The target is a bacterial HD domain-containing protein, and the binder is a nanobody.

Target sequence: MEHKRCVVHIARKSAEAMNEFMGRVLPVNVDRVIAGAILADVGKLLEYEIGLDGQARQSERGEALRHPFTGVAIALECGVPDEVCHIIAAHAAEGDQVKRTTEAYVVHHADFMAYLPFKNPKNVKKAGG

Starting nanobody: QVQLQESGGGSVQAGGSLRLSCVASGSTRPINFMDWYRQAPGKQRELVAGINKSLYPYYGDFVKGRFTISRDNAKNTVYLQMDSLKPEDTAVYYCAALIIDYGGTRYQYWGHGTQVTVSS

Here is the predicted structure of the unmutated complex.
């Protein structure tokens, strides 16, 4: 929960700052950034399903497809606009192989900014002490 | 509709000073940028200075510290203090306002311009 909230806040504030300083030539759709940041990981909902025995298990789809792909499938079925679906598709490493929109760059870097510092254990302090 | 009204233009001797003002009216949203452009006869319009709503200014390279932009958000007014004026500064000076909505749409507004004439 905290990570997702952090990503949305970083993305929104970054988009606002880009408009504040660079909006003459690089305007950013802040609503699209917020929507993309909120929906980026929706494909993770397809990683588990309830089997015939009533037990949760990783789905065949989750085994075959990373969440940017399944997230786009969910979003498209729900009528989410293509521009937000692009953010979902491009927010992780898979997006390095496509031309990201400005909004997709913002969400991608907000996600990685909140994630990558944890990969160096020296950055992480024990809560409470 | 945002309307921009410039004032403070006129004639001055080289080395003199002028202060331009521009008042924006009719805006229901905060104005992201309030800028000054200028256009001399036979030349393209060029950015002189601008200032965002957080009051961070920027200046065209030719300004070289001679001009100072400032902004009063409560009055929706931008000012350009022009010191050490040169004949090359002779131009029509235009106020500009840019609003960017949350959807990223740019709404650009222009004033009618005010003449600045610098005599040698």
């Amino acid at each position: 929960m905290e990570h997702k909230r952090c990503v949305v806040h970083i993305a929104r504030k970054s988009a606002e700052a880009m408009n504040e300083f660079m909006g003459r030539v690089l305007p950013v759709n802040v609503d699209r950034v917020i929507a993309g940041a909120i929906l980026a990981d929706v494909g993770k909902l397809l990683e588990y399903e309830i089997g015939l025995d009533g037990q949760a298990r990783q789905s065949e789809r989750g085994e075959a497809l990373r969440h940017p792909f399944t997230g786009v499938a969910i979003a498209l079925e729900c009528g989410v606009p293509d521009e937000v679906c692009h953010i979902i598709a491009a927010h992780a490493a898979e997006g390095d192989q496509v031309k990201r929109t400005t909004e997709a760059y913002v969400v991608h870097h907000a996600d990685f900014m909140a994630y990558l510092p944890f990969k160096n254990p020296k950055n992480v302090k024990k809560a409470g002490g | 509709q945002v309307q921009l009204q410039e004032s403070g233009g006129g004639s001055v001797q080289a080395g003199g000073s002028l202060r331009l003002s521009c008042v924006a009216s009719g805006s229901t949203r905060p104005i992201n940028f309030m800028d000054w452009y200028r256009q001399a006869p036979g030349k393209q319009r060029e950015l002189v200075a601008g200032i965002n709503k957080s009051l961070y200014p920027y200046y065209g390279d030719f300004v070289k510290g001679r001009f100072t932009i400032s902004r009063d958000n409560a009055k929706n007014t931008v000012y350009l203090q022009m010191d050490s004026l040169k004949p090359e500064d002779t131009a029509v000076y235009y106020c500009a306002a840019l609003i960017i909505d949350y959807g990223g749409t740019r709404y650009q507004y222009w004033g009618h311009g005010t003449q600045v004439t610098v005599s040698s």

Residues are numbered sequentially along each chain, without an antibody numbering scheme. The site runs from the target's helical N19, E20 and F21, through a loop containing G23, R24, V25, P27, V28 and N29, to V30 and D31 in the next helix. All structures and binding outcomes described here are computed predictions, not measurements.

At the start, the nanobody's CDR1 lays F33 against target E20, F21, G23 and R24, while D35 forms a salt bridge with target R24. CDR2 meets target E20 and F21, and CDR3 follows the loop to target V30 and D31. Each round alters the nanobody and is compared with the baseline, the best design up to that point.

## Round 1: positions 35 and 98

D35->Y + L98->R scores far below the starting design, which remains the baseline. Both original residues engage target R24, D35 through its charge and L98 through nonpolar contact. The variant cannot be placed reliably on the target, so its contacts are unknown. Removing an acid and adding a positive charge beside an arginine could each contribute to the loss.

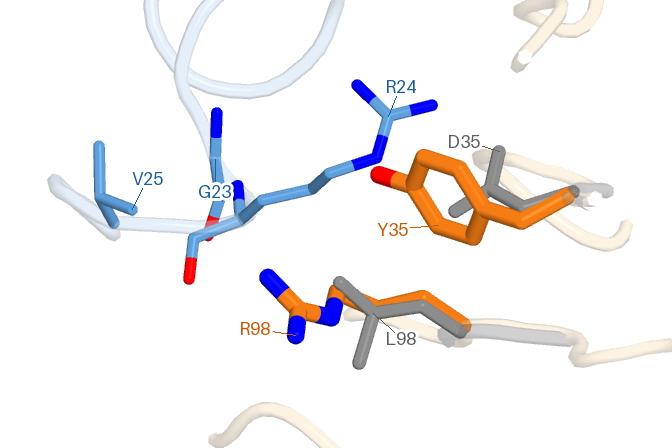
Nanobody L98->R + D35->Y, laid onto the earlier pose near target G23, R24 and V25, with old side chains in gray, new ones in orange and target residues in blue. These views use one predicted model apiece and draw its polar contacts as dashes; some don't hold up in repeat predictions, and the text doesn't count them.

## Round 2: positions 35 and 104

D35->Q + G104->V gives a large predicted loss and is discarded. No dependable complex emerges. Glutamine can form hydrogen bonds but lacks the charge for a salt bridge with target R24. Nanobody G104 only grazes target P27, V28 and N29, yet valine there might crowd them or restrict the bend of CDR3.

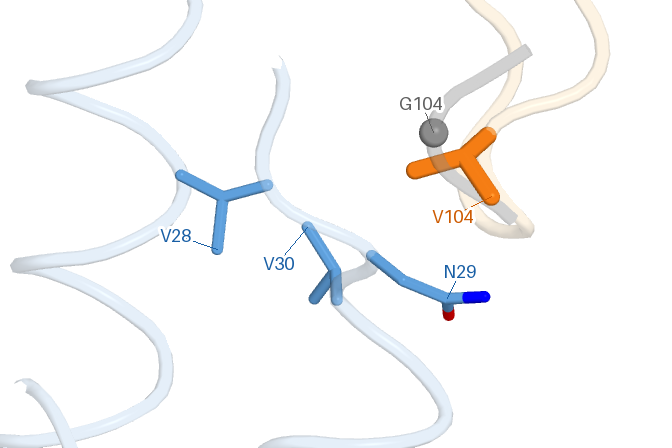
Nanobody G104->V beside target V28, N29 and V30.

## Round 3: positions 56 and 102

Y56->G + Y102->V is strongly disfavored by the calculation, so the baseline stands. Nanobody Y56 rests against target F21. Y102 hydrogen-bonds to target E16, lies against E16, V30 and D31, and pairs its backbone with those of the last two. The variant's placement is uncertain, and losing two aromatic rings at once may remove too much contact surface.

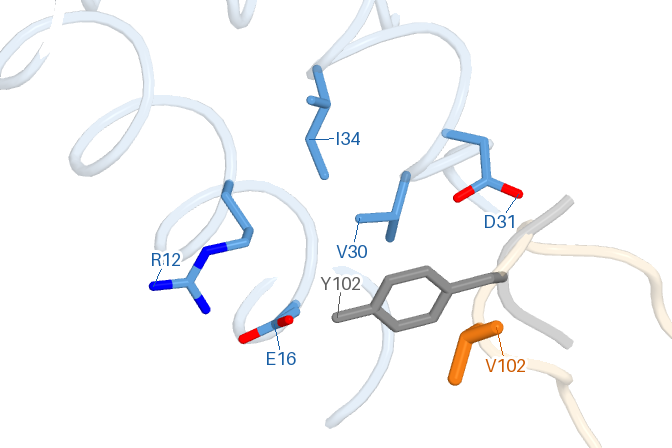
Nanobody Y102->V near target E16, V30 and D31.

## Round 4: positions 54 and 58

S54->V + Y58->K brings a predicted gain and becomes the baseline. Nanobody S54 had a hydrogen bond to target E20. Valine bonds to E20 through its backbone and adds nonpolar contact with target F21. Next to it, nanobody K53 now sits against E20, gaining a backbone hydrogen bond and a salt bridge.

Nanobody Y58 had no consistent contact, and lysine puts a positive charge close to target R24, which would normally be unfavorable. The contacts suggest that the benefit arises around position 54, although neither substitution is tested alone.

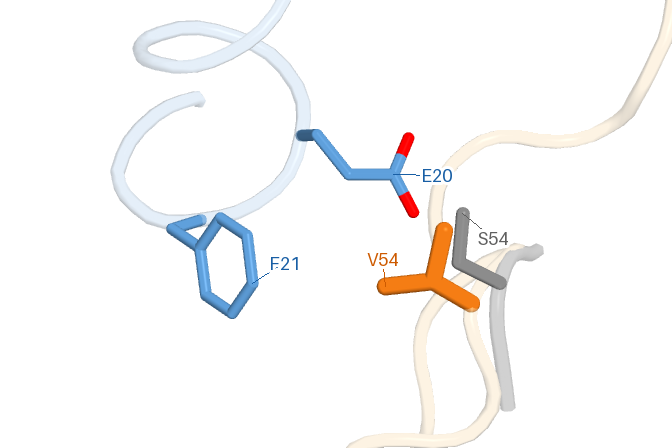
Nanobody S54->V beside target E20 and F21.

## Round 5: positions 35 and 51

D35->N + I51->K falls far below the new baseline and is dropped. The prediction settles on no clear binding arrangement. Asparagine is nearly the shape of aspartate but is neutral, so it cannot keep the salt bridge with target R24. Nanobody I51 only brushes R24, and lysine there could repel it or disturb the nanobody's own packing.

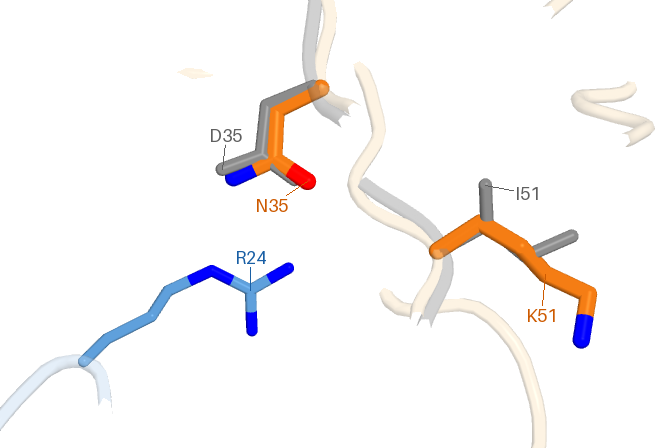
Nanobody D35->N + I51->K, laid onto the earlier pose beside target R24.

## Round 6: positions 32 and 35

N32->Y + D35->E produces a large predicted loss, leaving the baseline unchanged. There is no trustworthy complex to inspect. Glutamate keeps the charge that pairs with target R24, but its extra carbon may misplace the acid. Alternatively, tyrosine may be too bulky where nanobody N32 lightly touched target N19 and E20. Conserving charge does not by itself make this pair acceptable.

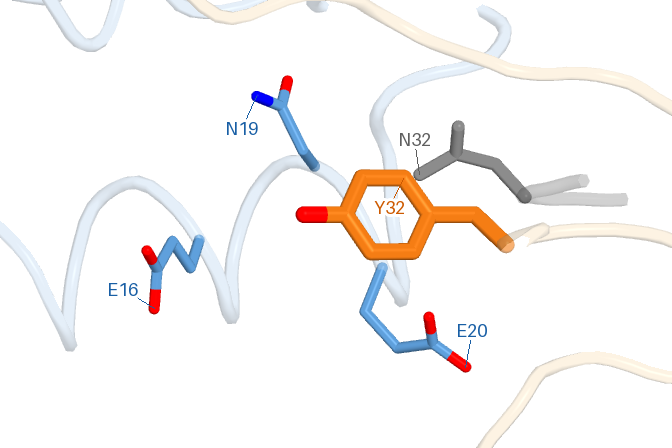
Nanobody N32->Y near target E16, N19 and E20.

## Round 7: positions 98 and 103

L98->P + G103->E is heavily disfavored by the calculation and is not kept. With the variant's position unresolved, the old contacts are the only guide. Nanobody L98 lies against target R24, and proline could both shrink that contact and distort the base of CDR3. The backbone of nanobody G103 bonds to target N29, and glutamate would reduce flexibility there while bringing an acid near target D31.

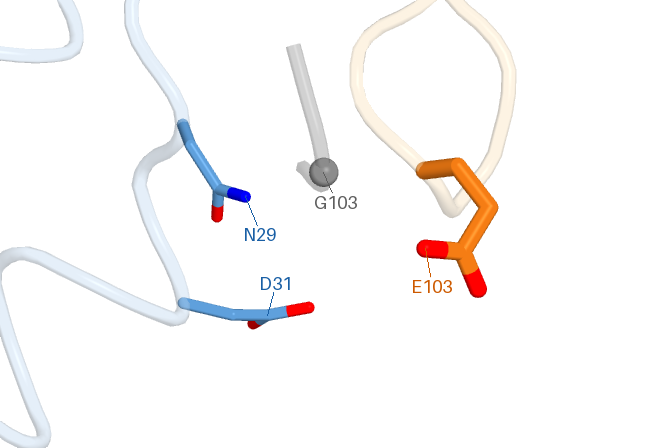
Nanobody G103->E, laid onto the earlier pose near target N29 and D31.

## Round 8: positions 100 and 106

With I100->E + R106->K, the design scores far below the baseline and is set aside. It finds no convincing fit. Nanobody I100 covers target N19 and G23, where a glutamate might shed water without gaining a charged partner. Nanobody R106 bonds to the backbone of target R24 and leans on P27. Lysine retains its charge but has a shorter reach and a different hydrogen-bonding geometry.

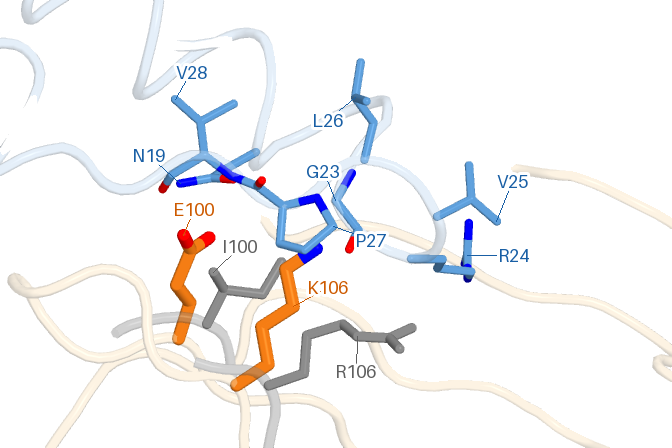
Nanobody I100->E + R106->K, laid onto the earlier pose near target N19, G23, R24 and P27.

## Round 9: positions 58 and 106

K58->I + R106->Q is favored by the calculation, and both substitutions are carried forward. Where nanobody K58 held a like charge near target R24, isoleucine now makes nonpolar contact with it. Nanobody Q106 keeps the contact with target P27 and the bond to the R24 backbone, and adds one to the backbone of G23.

Both changes remove positive charge around the target's arginine, a plausible shared benefit. The round also shows that a residue acquired in a favorable pair, such as K58, can be worth changing again.

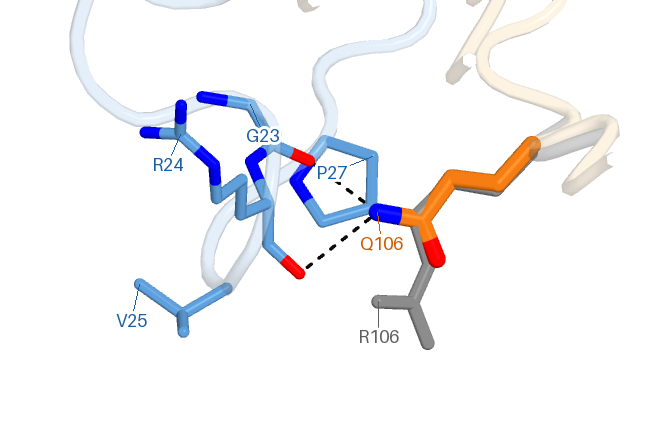
Nanobody R106->Q beside target G23, R24, V25 and P27.

## Round 10: positions 102 and 104

Y102->W + G104->F leads to a large predicted loss, and the baseline holds. The variant has no well-defined position on the target. In the baseline, this part of CDR3 runs close enough for Y102 to pair its backbone with target V30 and D31. A larger ring at 102, a new ring in place of G104, or both may prevent that approach.

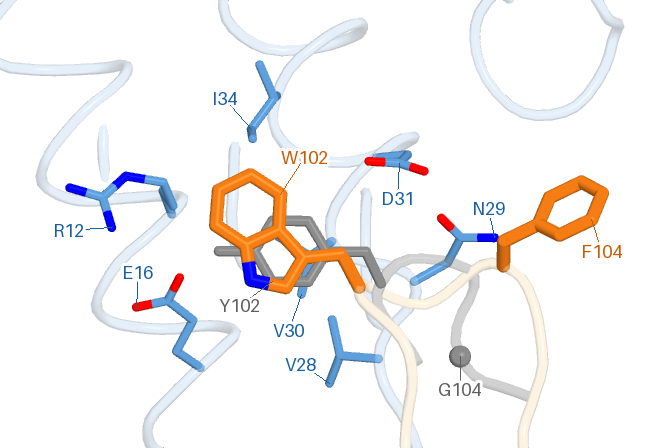
Nanobody Y102->W + G104->F near target E16, V28, N29, V30 and D31.

## Round 11: positions 54 and 106

V54->H + Q106->Y scores far below the baseline and is rejected. Here the new contacts can be examined. Nanobody H54 touches target E20 but loses valine's backbone hydrogen bond to it and the contact with F21. Nanobody Y106 rests on target R24, giving up the bonds to the G23 and R24 backbones and the contact with P27. Simple contact from larger rings appears to be a poor exchange for well-placed hydrogen bonds.

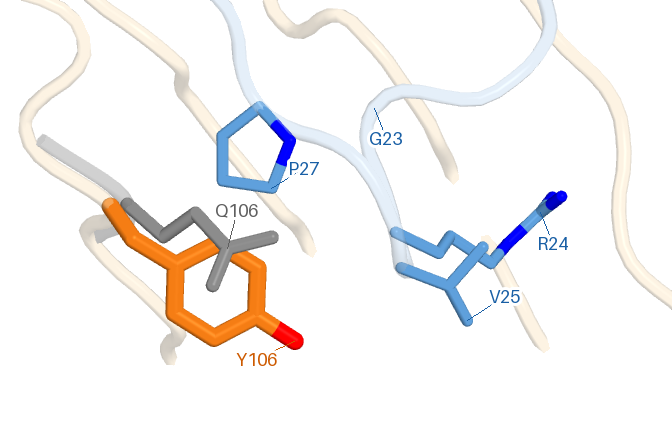
Nanobody Q106->Y beside target G23, R24, V25 and P27.

## Round 12: positions 33 and 98

For F33->G + L98->E, the predicted loss is large, and neither substitution is retained. No reliable structure of the complex results. Nanobody F33 spans target E20, F21, G23 and R24, a surface that glycine cannot cover. Glutamate at 98 might seem a good partner for target R24, but any attraction fails to rescue this pair, and its effect alone is unknown.

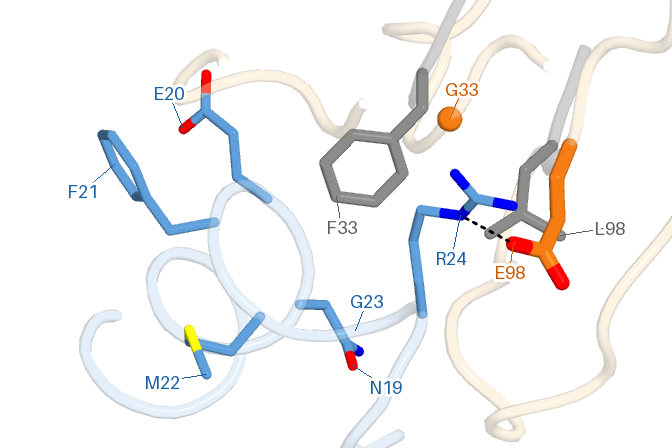
Nanobody F33->G + L98->E near target E20, F21, G23 and R24.

## Round 13: positions 51 and 103

I51->N + G103->T scores below the baseline, which stays in place. Nanobody position 51 still only skims target R24, and T103 preserves the backbone bond to target N29. Elsewhere, nanobody F33 loses contact with target F21. These small differences do not clearly explain the result.

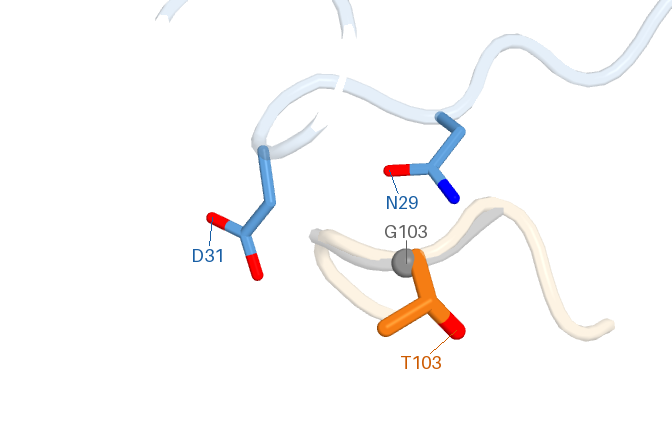
Nanobody G103->T beside target N29 and D31.

## Round 14: positions 98 and 102

L98->M + Y102->T scores above the baseline and replaces it. Methionine, flexible and nonpolar, maintains leucine's contact with target R24. Threonine gives up the tyrosine's ring contacts and its bond to target E16, but keeps the backbone pairing with V30 and D31 and adds a hydrogen bond to D31. Nanobody N52 also gains a hydrogen bond to target E20.

The ring at 102 is therefore dispensable in this setting. Nanobody F33 again loses target F21, so that change alone is an unconvincing explanation for round 13.

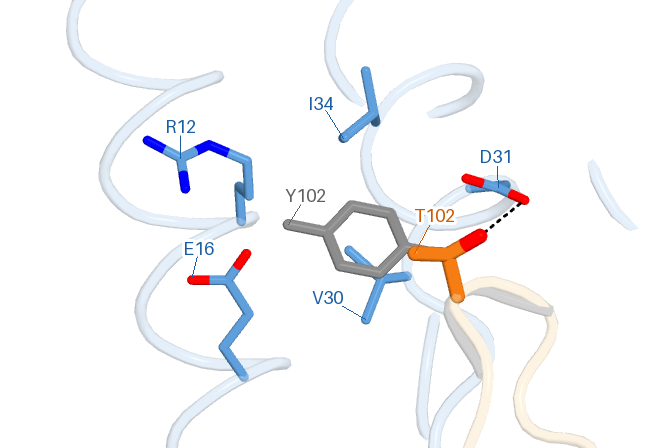
Nanobody Y102->T near target E16, V30 and D31.

## Round 15: positions 51 and 100

I51->Q + I100->H is strongly disfavored by the calculation, and the baseline is kept. How the variant would sit on the target is unclear. Histidine may fit less well than isoleucine against target N19 and G23. Nanobody I51 makes little target contact, so any cost of glutamine there may lie in weaker internal support for CDR2.

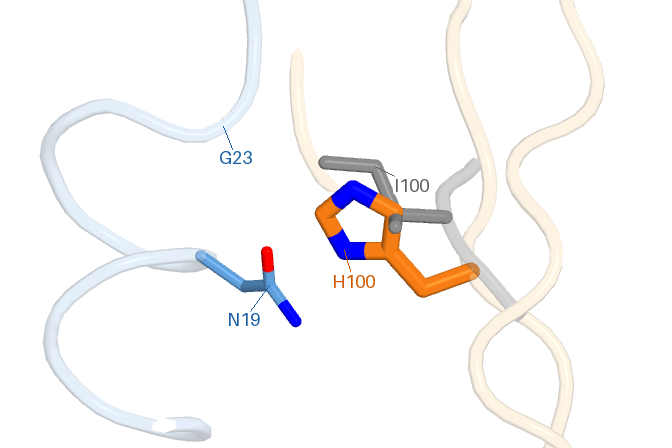
Nanobody I100->H beside target N19 and G23.

## The resulting design

The best design is the one from round 14. Relative to the start, it carries S54->V + Y58->I + L98->M + Y102->T + R106->Q. It scores far above the starting nanobody, and its interface is predicted with moderate confidence.

Final nanobody: QVQLQESGGGSVQAGGSLRLSCVASGSTRPINFMDWYRQAPGKQRELVAGINKVLYPIYGDFVKGRFTISRDNAKNTVYLQMDSLKPEDTAVYYCAAMIIDTGGTQYQYWGHGTQVTVSS

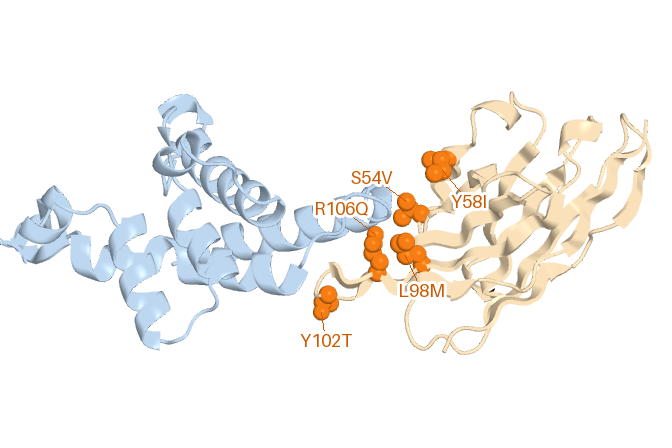
The final complex, with the target in pale blue, the nanobody in pale orange and side chains that differ from the start as orange spheres.

## What the target wants from a binder

Around target R24, the predictions favor an aspartate at nanobody position 35, accompanied by nonpolar side chains: F33, I58 and methionine or leucine at 98. Every pair that replaces D35 fares badly, even with glutamate. At target E20 and F21, the favored CDR2 combines hydrogen bonds from N52 and the positive charge of K53 with a compact nonpolar V54 and an aromatic Y56.

Along the target loop and the following helix, much of the modelled recognition involves backbone atoms. The favored CDR3 has nonpolar I100 over target N19 and G23, a small hydroxyl-bearing T102 at V30 and D31, G103 at N29, and a neutral Q106 that bonds to the backbone of G23 and R24.

Because substitutions always come in pairs here, preferences at single positions remain inferences. With that limit, the predictions favor keeping nanobody D35, F33 and the glycines at 103 and 104, limiting positive charge near target R24, and avoiding polar replacements for I51 and I100, charge or proline at 98, and bulky rings at 54 and 106.